Scientist: The antibody covers a surface where the target's helices meet a short strand and its adjoining loops. The target is a PqqD family protein from an Acidobacteriota bacterium, possibly just one domain.

Target sequence: MKRKRNFLAMTPLRARDWNVGEDGRVRVLVPRYGSHRFGRWLAARVDRGPIRVRLDQTGSLVWKACDGTRNVAQIAEQVAPDLQAGSDEIHDRMSTYFRELEVSRFIRWQ

Starting antibody Fv: VH: EVQLVESGGGLVQPGGSLRLSCAASGFPSNLLRVHWVRQAPGKGLEWVASILPYRGSTYYADSVKGRFTISADTSKNTAYLQMNSLRAEDTAVYYCARRELLVPKYYWGQGTLVTVSS VL: DIQMTQSPSSLSASVGDRVTITCRASQSIGNRLAWYQQKPGKAPKLLIYSASRLDSGVPSRFSGSRSGTDFTLTISSLQPEDFATYYCQQNDLFLTTFGQGTKVEIK

The two are predicted to dock like this:
């Protein structure tokens, strides 16, 4: 079986608009869908914006680092002080987090 | 405080339907992956279904595939399990479970009992 | 699919005994394993996550370890409140699977 991709050497890039709230946490902006005319009209009257996906404090730090200039190993080093965990645990957490972001189309790989 | 509250359990005849709900509150993040896990009387824990709400990706155990449908309403921070064509072997306590993204531990509700009996 | 093979299925022990429970994953899962305690009529209670990290408020007599795909839960000195069923769980976001459980009974 061929070796799985070298996850730590992969470079993530944010693929969604986002902003930071007053609490310092990231909100990832996910477009609402419902492209038919009635659905769009109704959404405009009662709910005017994208879905705001709030990340926790540590997830926000990782997200901010996903600017296309750092690989996963570098991001892990950057956020390690905030995680208070051993290297192997940090890499496992990063693997899980980035898999979720990728499946959700929040990031892409360069 | 982080809370998960299941509801919708009850007594139902074979072939019947029930809809379970799992309401979440107090989580630091609302990026939600939710699991349903069940436990038949005197038996072990069995994973049933999972959902990734923002992609609509759903996953099912073979024992329930085609009969159960998991869904979520992210605006209400609530997940659902629609159970159709219920069988006696579906009798169990149904738990919802959810974990945060970078903290790799699950939080569990108290469970809701589903009894499938004539 | 990842299978979790837990052993033994049951054991009898006395207060003060050292108890060891094992789980084997069918393929590598890194440290993505949790241990739970469950008493009758209650939801599972988390003991250990990330293979060896003790959850807040869990007594230090509980510990977890990993060697490759083999995982161990140890209770160093069994207490009356520790008689329960214990489960391992493969702790992935996409899918989760459980061992069959180990019932720890008073001798």
């Amino acid at each position: 079986m061929k070796r799985k991709r070298n996850f730590l050497a992969m470079t993530p890039l944010r693929a969604r608009d986002w902003n930071v709230g007053e609490d310092g946490r990231v909100r990832v902006l996910v477009p609402r869908y419902g492209s038919h005319r009635f659905g769009r009209w109704l959404a405009a009257r009662v709910d005017r914006g994208p879905i705001r996906v709030r990340l926790d404090q540590t997830g926000s730090l990782v997200w901010k680092a996903c600017d296309g200039t750092r690989n996963v190993a570098q991001i892990a080093e950057q956020v390690a002080p905030d995680l208070q965990a051993g290297s192997d645990e940090i890499h496992d957490r990063m693997s899980t987090y980035f898999r979720e972001l990728e499946v959700s189309r929040f990031i892409r790989w360069q | 405080e982080v809370q998960l509250v299941e509801s919708g359990g009850g007594l139902v005849q074979p072939g019947g339907s029930l809809r379970l709900s799992c309401a979440a509150s107090g989580f630091p993040s609302n990026l939600l992956r939710v699991h349903w896990v069940r436990q038949a009387p005197g038996k072990g824990l069995e994973w049933v279904a999972s959902i990734l709400p923002y992609r609509g990706s759903t996953y099912y155990a073979d024992s329930v595939k085609g009969r159960f449908t998991i869904s979520a309403d992210t605006s209400k921070n609530t997940a659902y399990l629609q159970m159709n064509s219920l069988r006696a072997e579906d009798t169990a306590v149904y738990y919802c479970a959810r974990r945060e993204l970078l903290v790799p531990k699950y939080y569990w509700g108290q469970g809701t009992l589903v009894t499938v009996s004539s | 699919d990842i299978q979790m093979t837990q052993s033994p299925s049951s054991l009898s022990a006395s207060v003060g005994d050292r108890v060891t429970i094992t789980c084997r994953a069918s393929q590598s899962i890194g440290n993505r394993l949790a241990w739970y305690q469950q008493k009758p009529g209650k939801a599972p209670k988390l003991l250990i996550y990330s293979a060896s990290r003790l959850d807040s408020g869990v007594p230090s007599r509980f510990s977890g370890s990993r060697s490759g795909t083999d995982f161990t839960l140890t209770i160093s000195s069994l207490q009356p409140e520790d008689f329960a069923t214990y489960y391992c769980q493969q702790n992935d976001l996409f899918l989760t699977t459980f061992g069959q459980g180990t019932k720890v009974e008073i001798k």

How should I read the changes?

Colleague: All structures and binding effects here are computed predictions, with nothing measured. Numbering runs sequentially along each chain, and heavy or light marks an antibody residue. Each mutant is compared with the working design, the best so far.

Scientist: What does light D92E do in CDR-L3?

Colleague: Predicted affinity hardly moves, so aspartate stays. Either acid forms a salt bridge with target R99. Glutamate adds a backbone hydrogen bond, but the pose shifts and some heavy-chain contacts go, perhaps cancelling the gain.

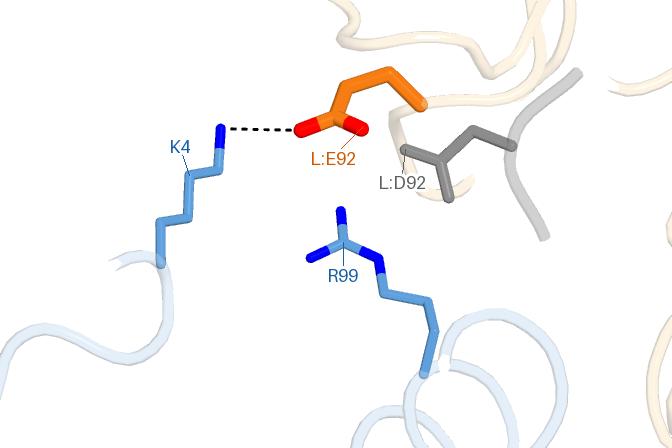
Light D92E near target K4 and R99, with the old binder laid onto the new pose; close-ups show old side chains gray, new ones orange and target residues blue. The close-ups each come from a single predicted structure, whose polar contacts are dashed; the text follows the consensus of the predictions, so the two can differ.

Scientist: And heavy P28D, in CDR-H1?

Colleague: The modelled interface improves, making this the working design. Proline offers backbone hydrogen bonds to target R25 and R54. Aspartate keeps the latter, touches target D56 and forms a salt bridge with R25. An acid seems to suit these arginine-rich strands.

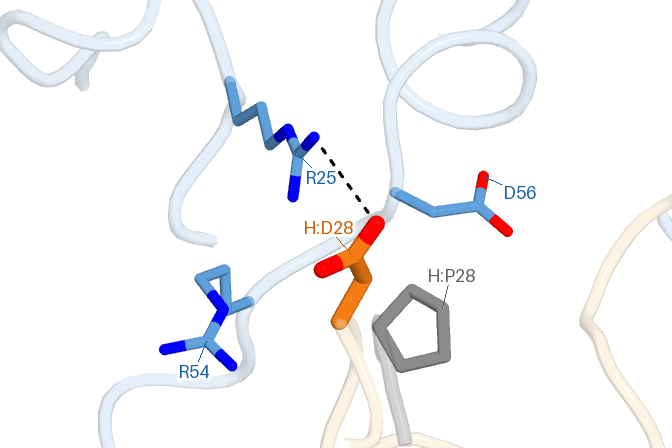
Heavy P28D with target R25, R54 and D56.

Scientist: What about heavy L102V, in CDR-H3?

Colleague: Predicted affinity falls. Leucine rests against target T58, R93, M94 and Y97, while valine reaches only R93 and Y97. The shorter side chain probably underfills this pocket between helices.

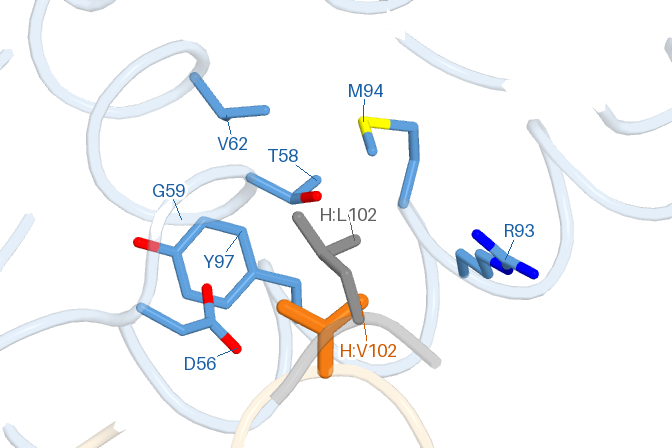
Heavy L102V with target T58, R93, M94 and Y97.

Scientist: Suppose heavy L101G comes with light R32V, in CDR-L1.

Colleague: The pair is predicted to destabilize the complex. Heavy L101 lies against target L55, D56 and Y97, whereas glycine only brushes the site. Light R32 gives up a salt bridge to target D92 and a hydrogen bond to T96. Either loss could be responsible.

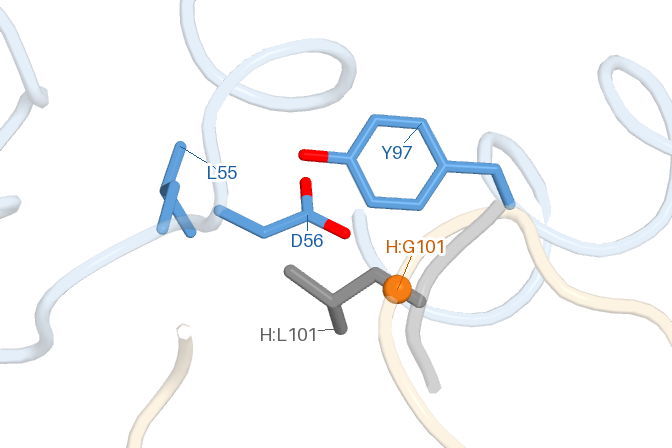
Heavy L101G with target L55, D56 and Y97.

Scientist: How does light N31Y fare, in CDR-L1?

Colleague: It is more likely to bind, by the model, and joins the working design. Tyrosine gives up asparagine's side-chain hydrogen bond to target D92 but keeps the backbone one, and lies against target D88 and E89. The broad ring plausibly helps by covering more of the helix.

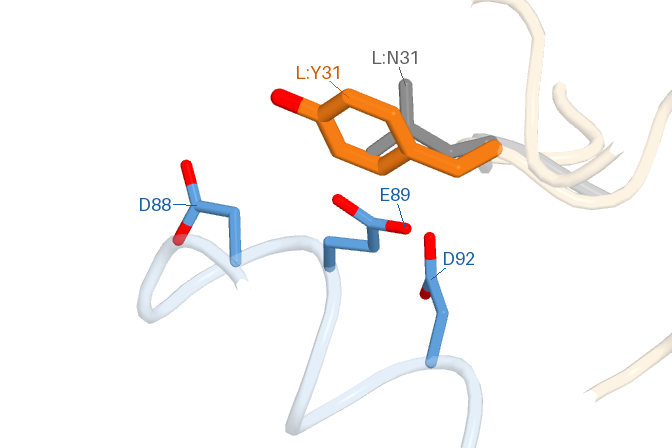
Light N31Y with target D88, E89 and D92.

Scientist: What happens with heavy Y54Q, in CDR-H2, plus heavy L101P?

Colleague: The modelled interface deteriorates sharply. Tyrosine sits on hydrophobic target V53 and F106, while glutamine only grazes its neighbours. Proline retains target Y97 but loses L55 and D56, and may constrain the loop. Their separate costs are unknown.

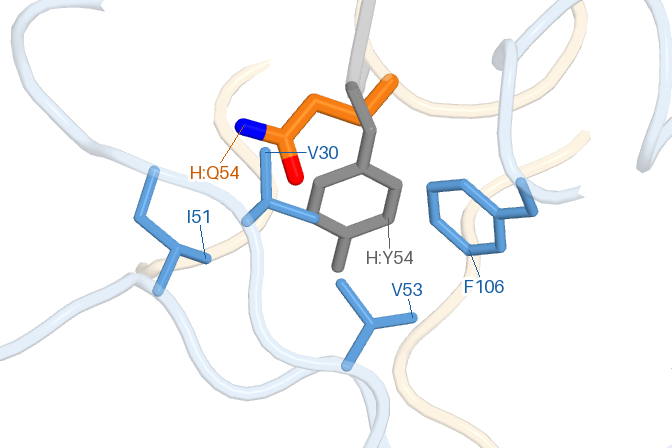
Heavy Y54Q with target V30, I51, V53 and F106.

Scientist: And light R53V, in CDR-L2?

Colleague: The predicted effect is neutral, and arginine stays. Valine loses a salt bridge to target E89, contact with A85 and a hydrogen bond to the Q84 backbone. It also removes a positive charge near target R93, which may compensate.

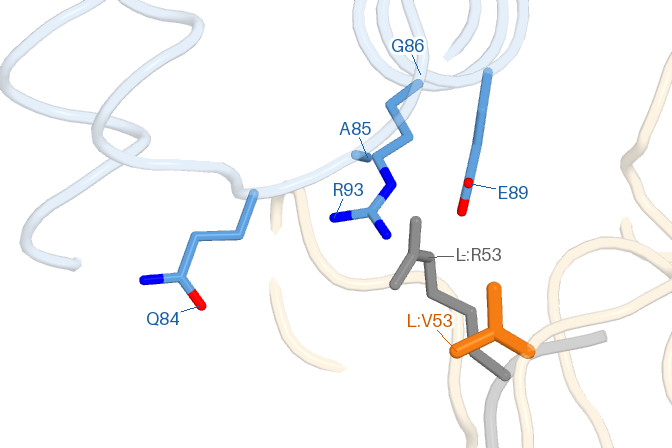
Light R53V with target Q84, A85, E89 and R93.

Scientist: Does light N91D, in CDR-L3, change anything?

Colleague: Predicted affinity is about the same, so it is not adopted. Neither residue makes steady contact with the target, leaving the new charge no obvious partner.

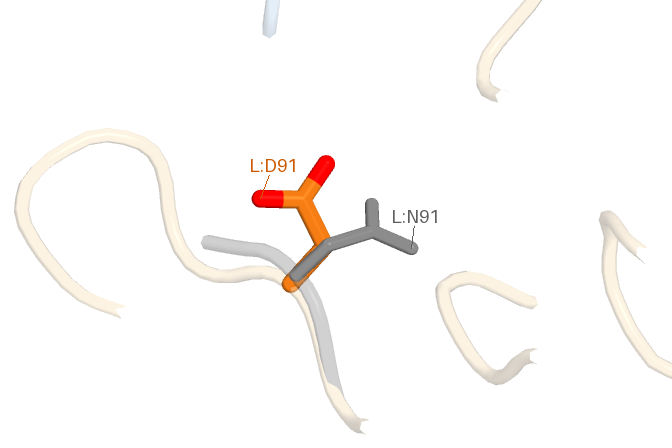
Light N91D, with no target residue near enough to draw.

Scientist: What about light Y49D, in the framework?

Colleague: This mutant is less likely to bind, by the model. Tyrosine only skims target R93, but aspartate puts negative charge near target E89, and light R53 loses its packing against target A85 and E89. Repulsion is a reasonable explanation.

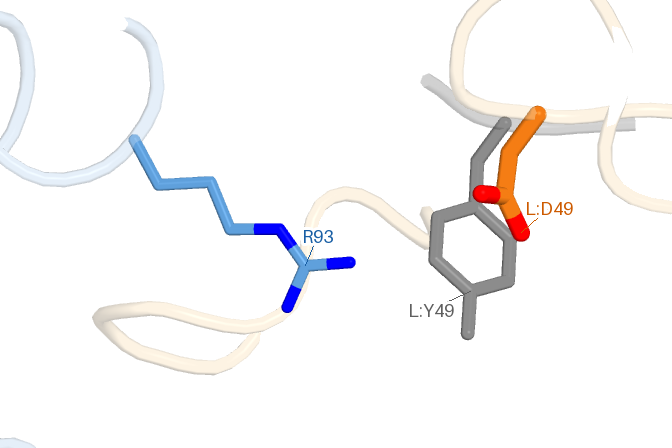
Light Y49D with target R93.

Scientist: Where does heavy N30R, in CDR-H1, lead?

Colleague: The predicted effect is negative. Asparagine nestles against target V53 and R54 and hydrogen-bonds to the R54 backbone. Arginine finds no steady contact, and heavy D28 loses its bridge to target R25. A long, positive side chain probably fits this basic strand poorly.

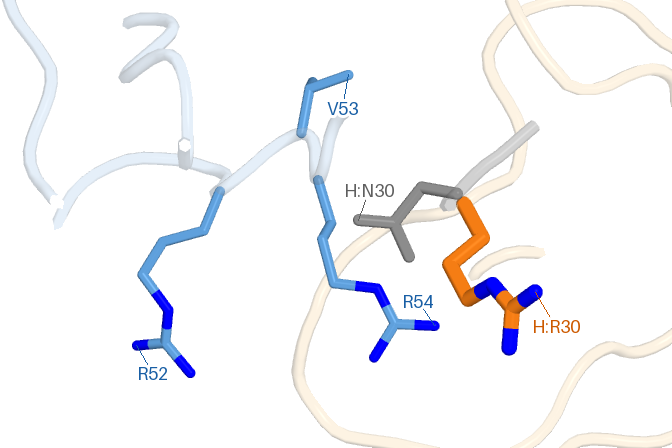
Heavy N30R with target R52, V53 and R54.

Scientist: And heavy P53L, in CDR-H2, together with heavy L102F?

Colleague: Predicted affinity rises, and both enter the working design. Phenylalanine keeps leucine's packing partners and adds target G59 and L83, while its backbone hydrogen bond moves from target R93 to D56. Fuller packing is a plausible cause. Heavy 53 has no steady target contact either way, but could reshape its loop, so neither mutation gets sole credit.

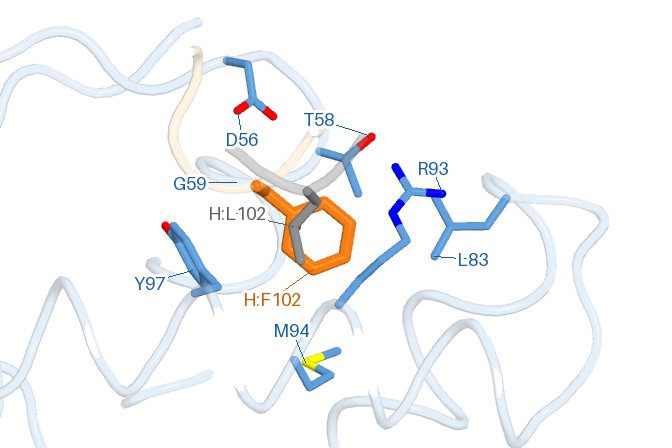
Heavy L102F with target D56, T58, G59, L83, R93, M94 and Y97.

Scientist: What do light S50V, in CDR-L2, and light D92R do together?

Colleague: They are predicted to destabilize the complex severely. Valine leans on target R93, which serine only grazes, while arginine loses aspartate's salt bridge to target R99. I suspect the charge reversal, though the pairing leaves that unsettled.

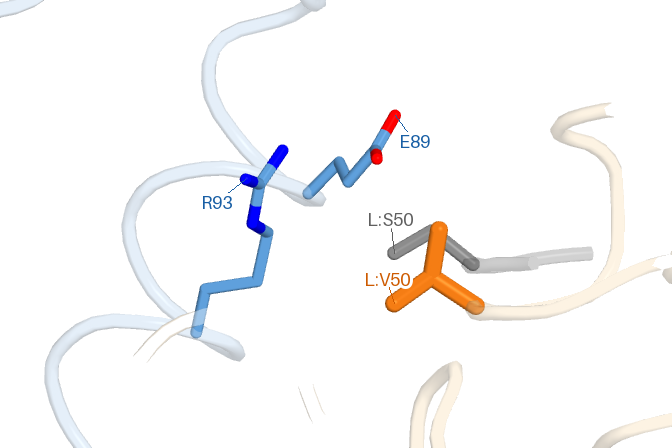
Light S50V with target E89 and R93.

Scientist: How about heavy L52Y, in CDR-H2?

Colleague: The modelled interface deteriorates. Tyrosine keeps leucine's contact with target V103 and adds packing and hydrogen bonds with S104, so the contacts don't explain the result.

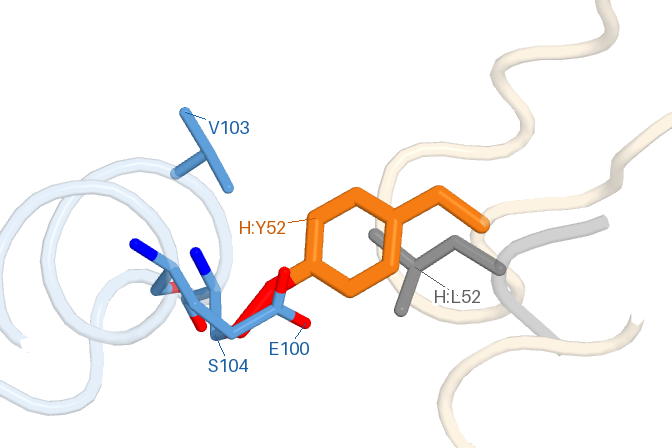
Heavy L52Y with target E100, V103 and S104.

Scientist: And heavy D28G?

Colleague: Predicted affinity drops. By now the aspartate forms salt bridges with target R27 and R54, and glycine only brushes R52 and R54. That fits the idea that negative charge helps here, although added flexibility may also cost something.

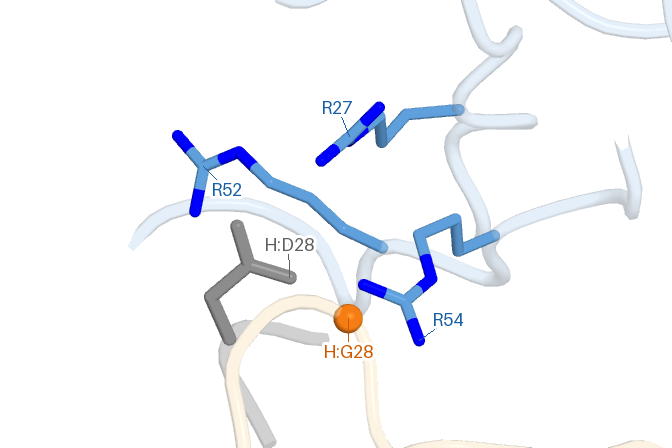
Heavy D28G with target R27, R52 and R54.

Scientist: What comes of heavy V103D, in CDR-H3?

Colleague: It is predicted to stabilize the complex and is carried forward. Aspartate keeps the backbone hydrogen bond to target D56 but loses valine's packing there. The benefit may be indirect, since heavy E100 gains a salt bridge to target R54 and heavy Y54 settles against target E100.

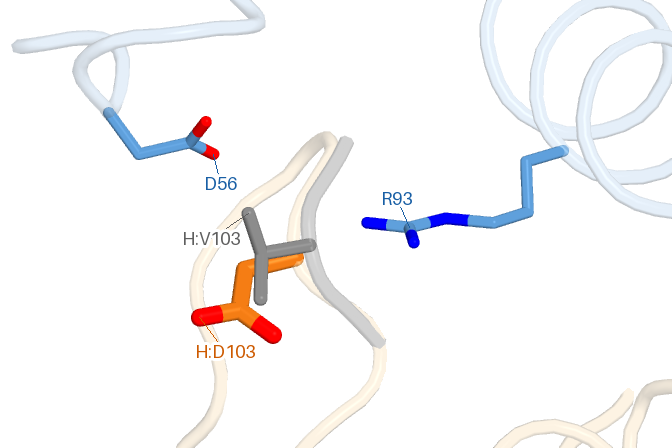
Heavy V103D with target D56 and R93.

Scientist: And heavy F102G?

Colleague: By the model, it is far less likely to bind. The ring's packing against target T58, G59, L83, R93, M94 and Y97 dwindles to glancing contacts, and the backbone bond to D56 goes. As with valine, too little bulk seems to leave the pocket unfilled.

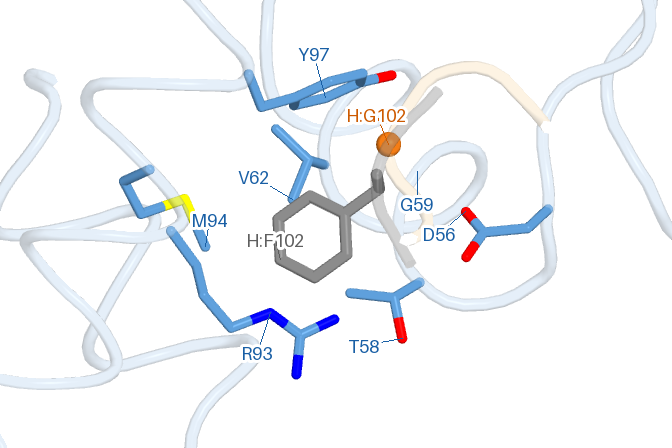
Heavy F102G with target D56, T58, G59, R93, M94 and Y97.

Scientist: What about heavy L101Y with light F94L, in CDR-L3?

Colleague: The predicted effect is strongly negative. Tyrosine keeps target Y97 and adds V53 and L55, while the light-chain leucine loses phenylalanine's contact with target V103. That loss, or crowding by tyrosine, could explain it.

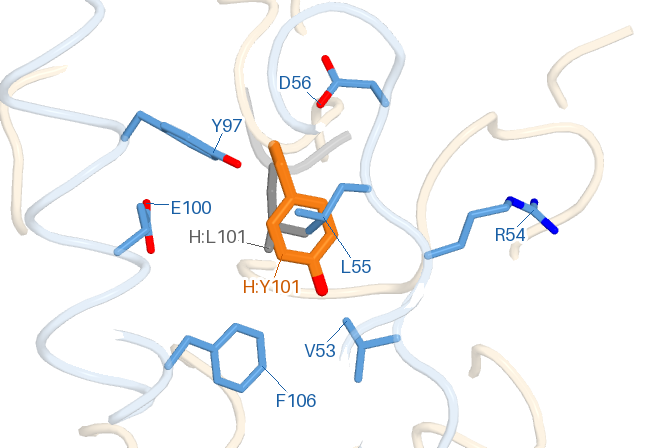
Heavy L101Y with target V53, L55 and Y97.

Scientist: Which design comes out best overall?

Colleague: The one with heavy P28D, P53L, L102F and V103D, plus light N31Y. It is far more likely to bind than the start, by the model, and its interface is confidently predicted.

Final sequence: VH: EVQLVESGGGLVQPGGSLRLSCAASGFDSNLLRVHWVRQAPGKGLEWVASILLYRGSTYYADSVKGRFTISADTSKNTAYLQMNSLRAEDTAVYYCARRELFDPKYYWGQGTLVTVSS VL: DIQMTQSPSSLSASVGDRVTITCRASQSIGYRLAWYQQKPGKAPKLLIYSASRLDSGVPSRFSGSRSGTDFTLTISSLQPEDFATYYCQQNDLFLTTFGQGTKVEIK

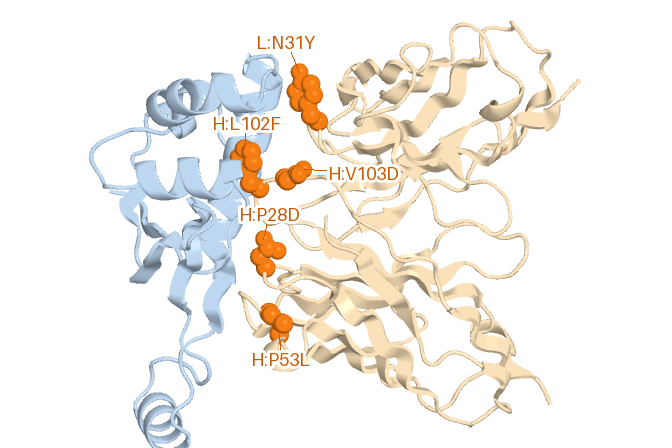
The whole final complex, with the target pale blue, the binder pale orange and side chains that differ from the start as orange spheres.

Scientist: So what does this target want from a binder?

Colleague: The predictions favor a large hydrophobic side chain at heavy 102, filling the pocket around target T58, M94 and Y97, and tyrosine at light 31 along the acidic helix. By the basic strands, they favor aspartate at heavy 28, though its salt bridges vary and are absent from the final model, and asparagine over arginine at heavy 30. Aspartate also suits heavy 103, apparently indirectly.

More tentatively, they favor keeping heavy Y54 and L101 and light R32 and F94, all changed only in pairs, and an acid at light 92. They disfavor small residues at heavy 102, glycine at heavy 28, tyrosine at heavy 52 and negative charge at light 49, near target E89.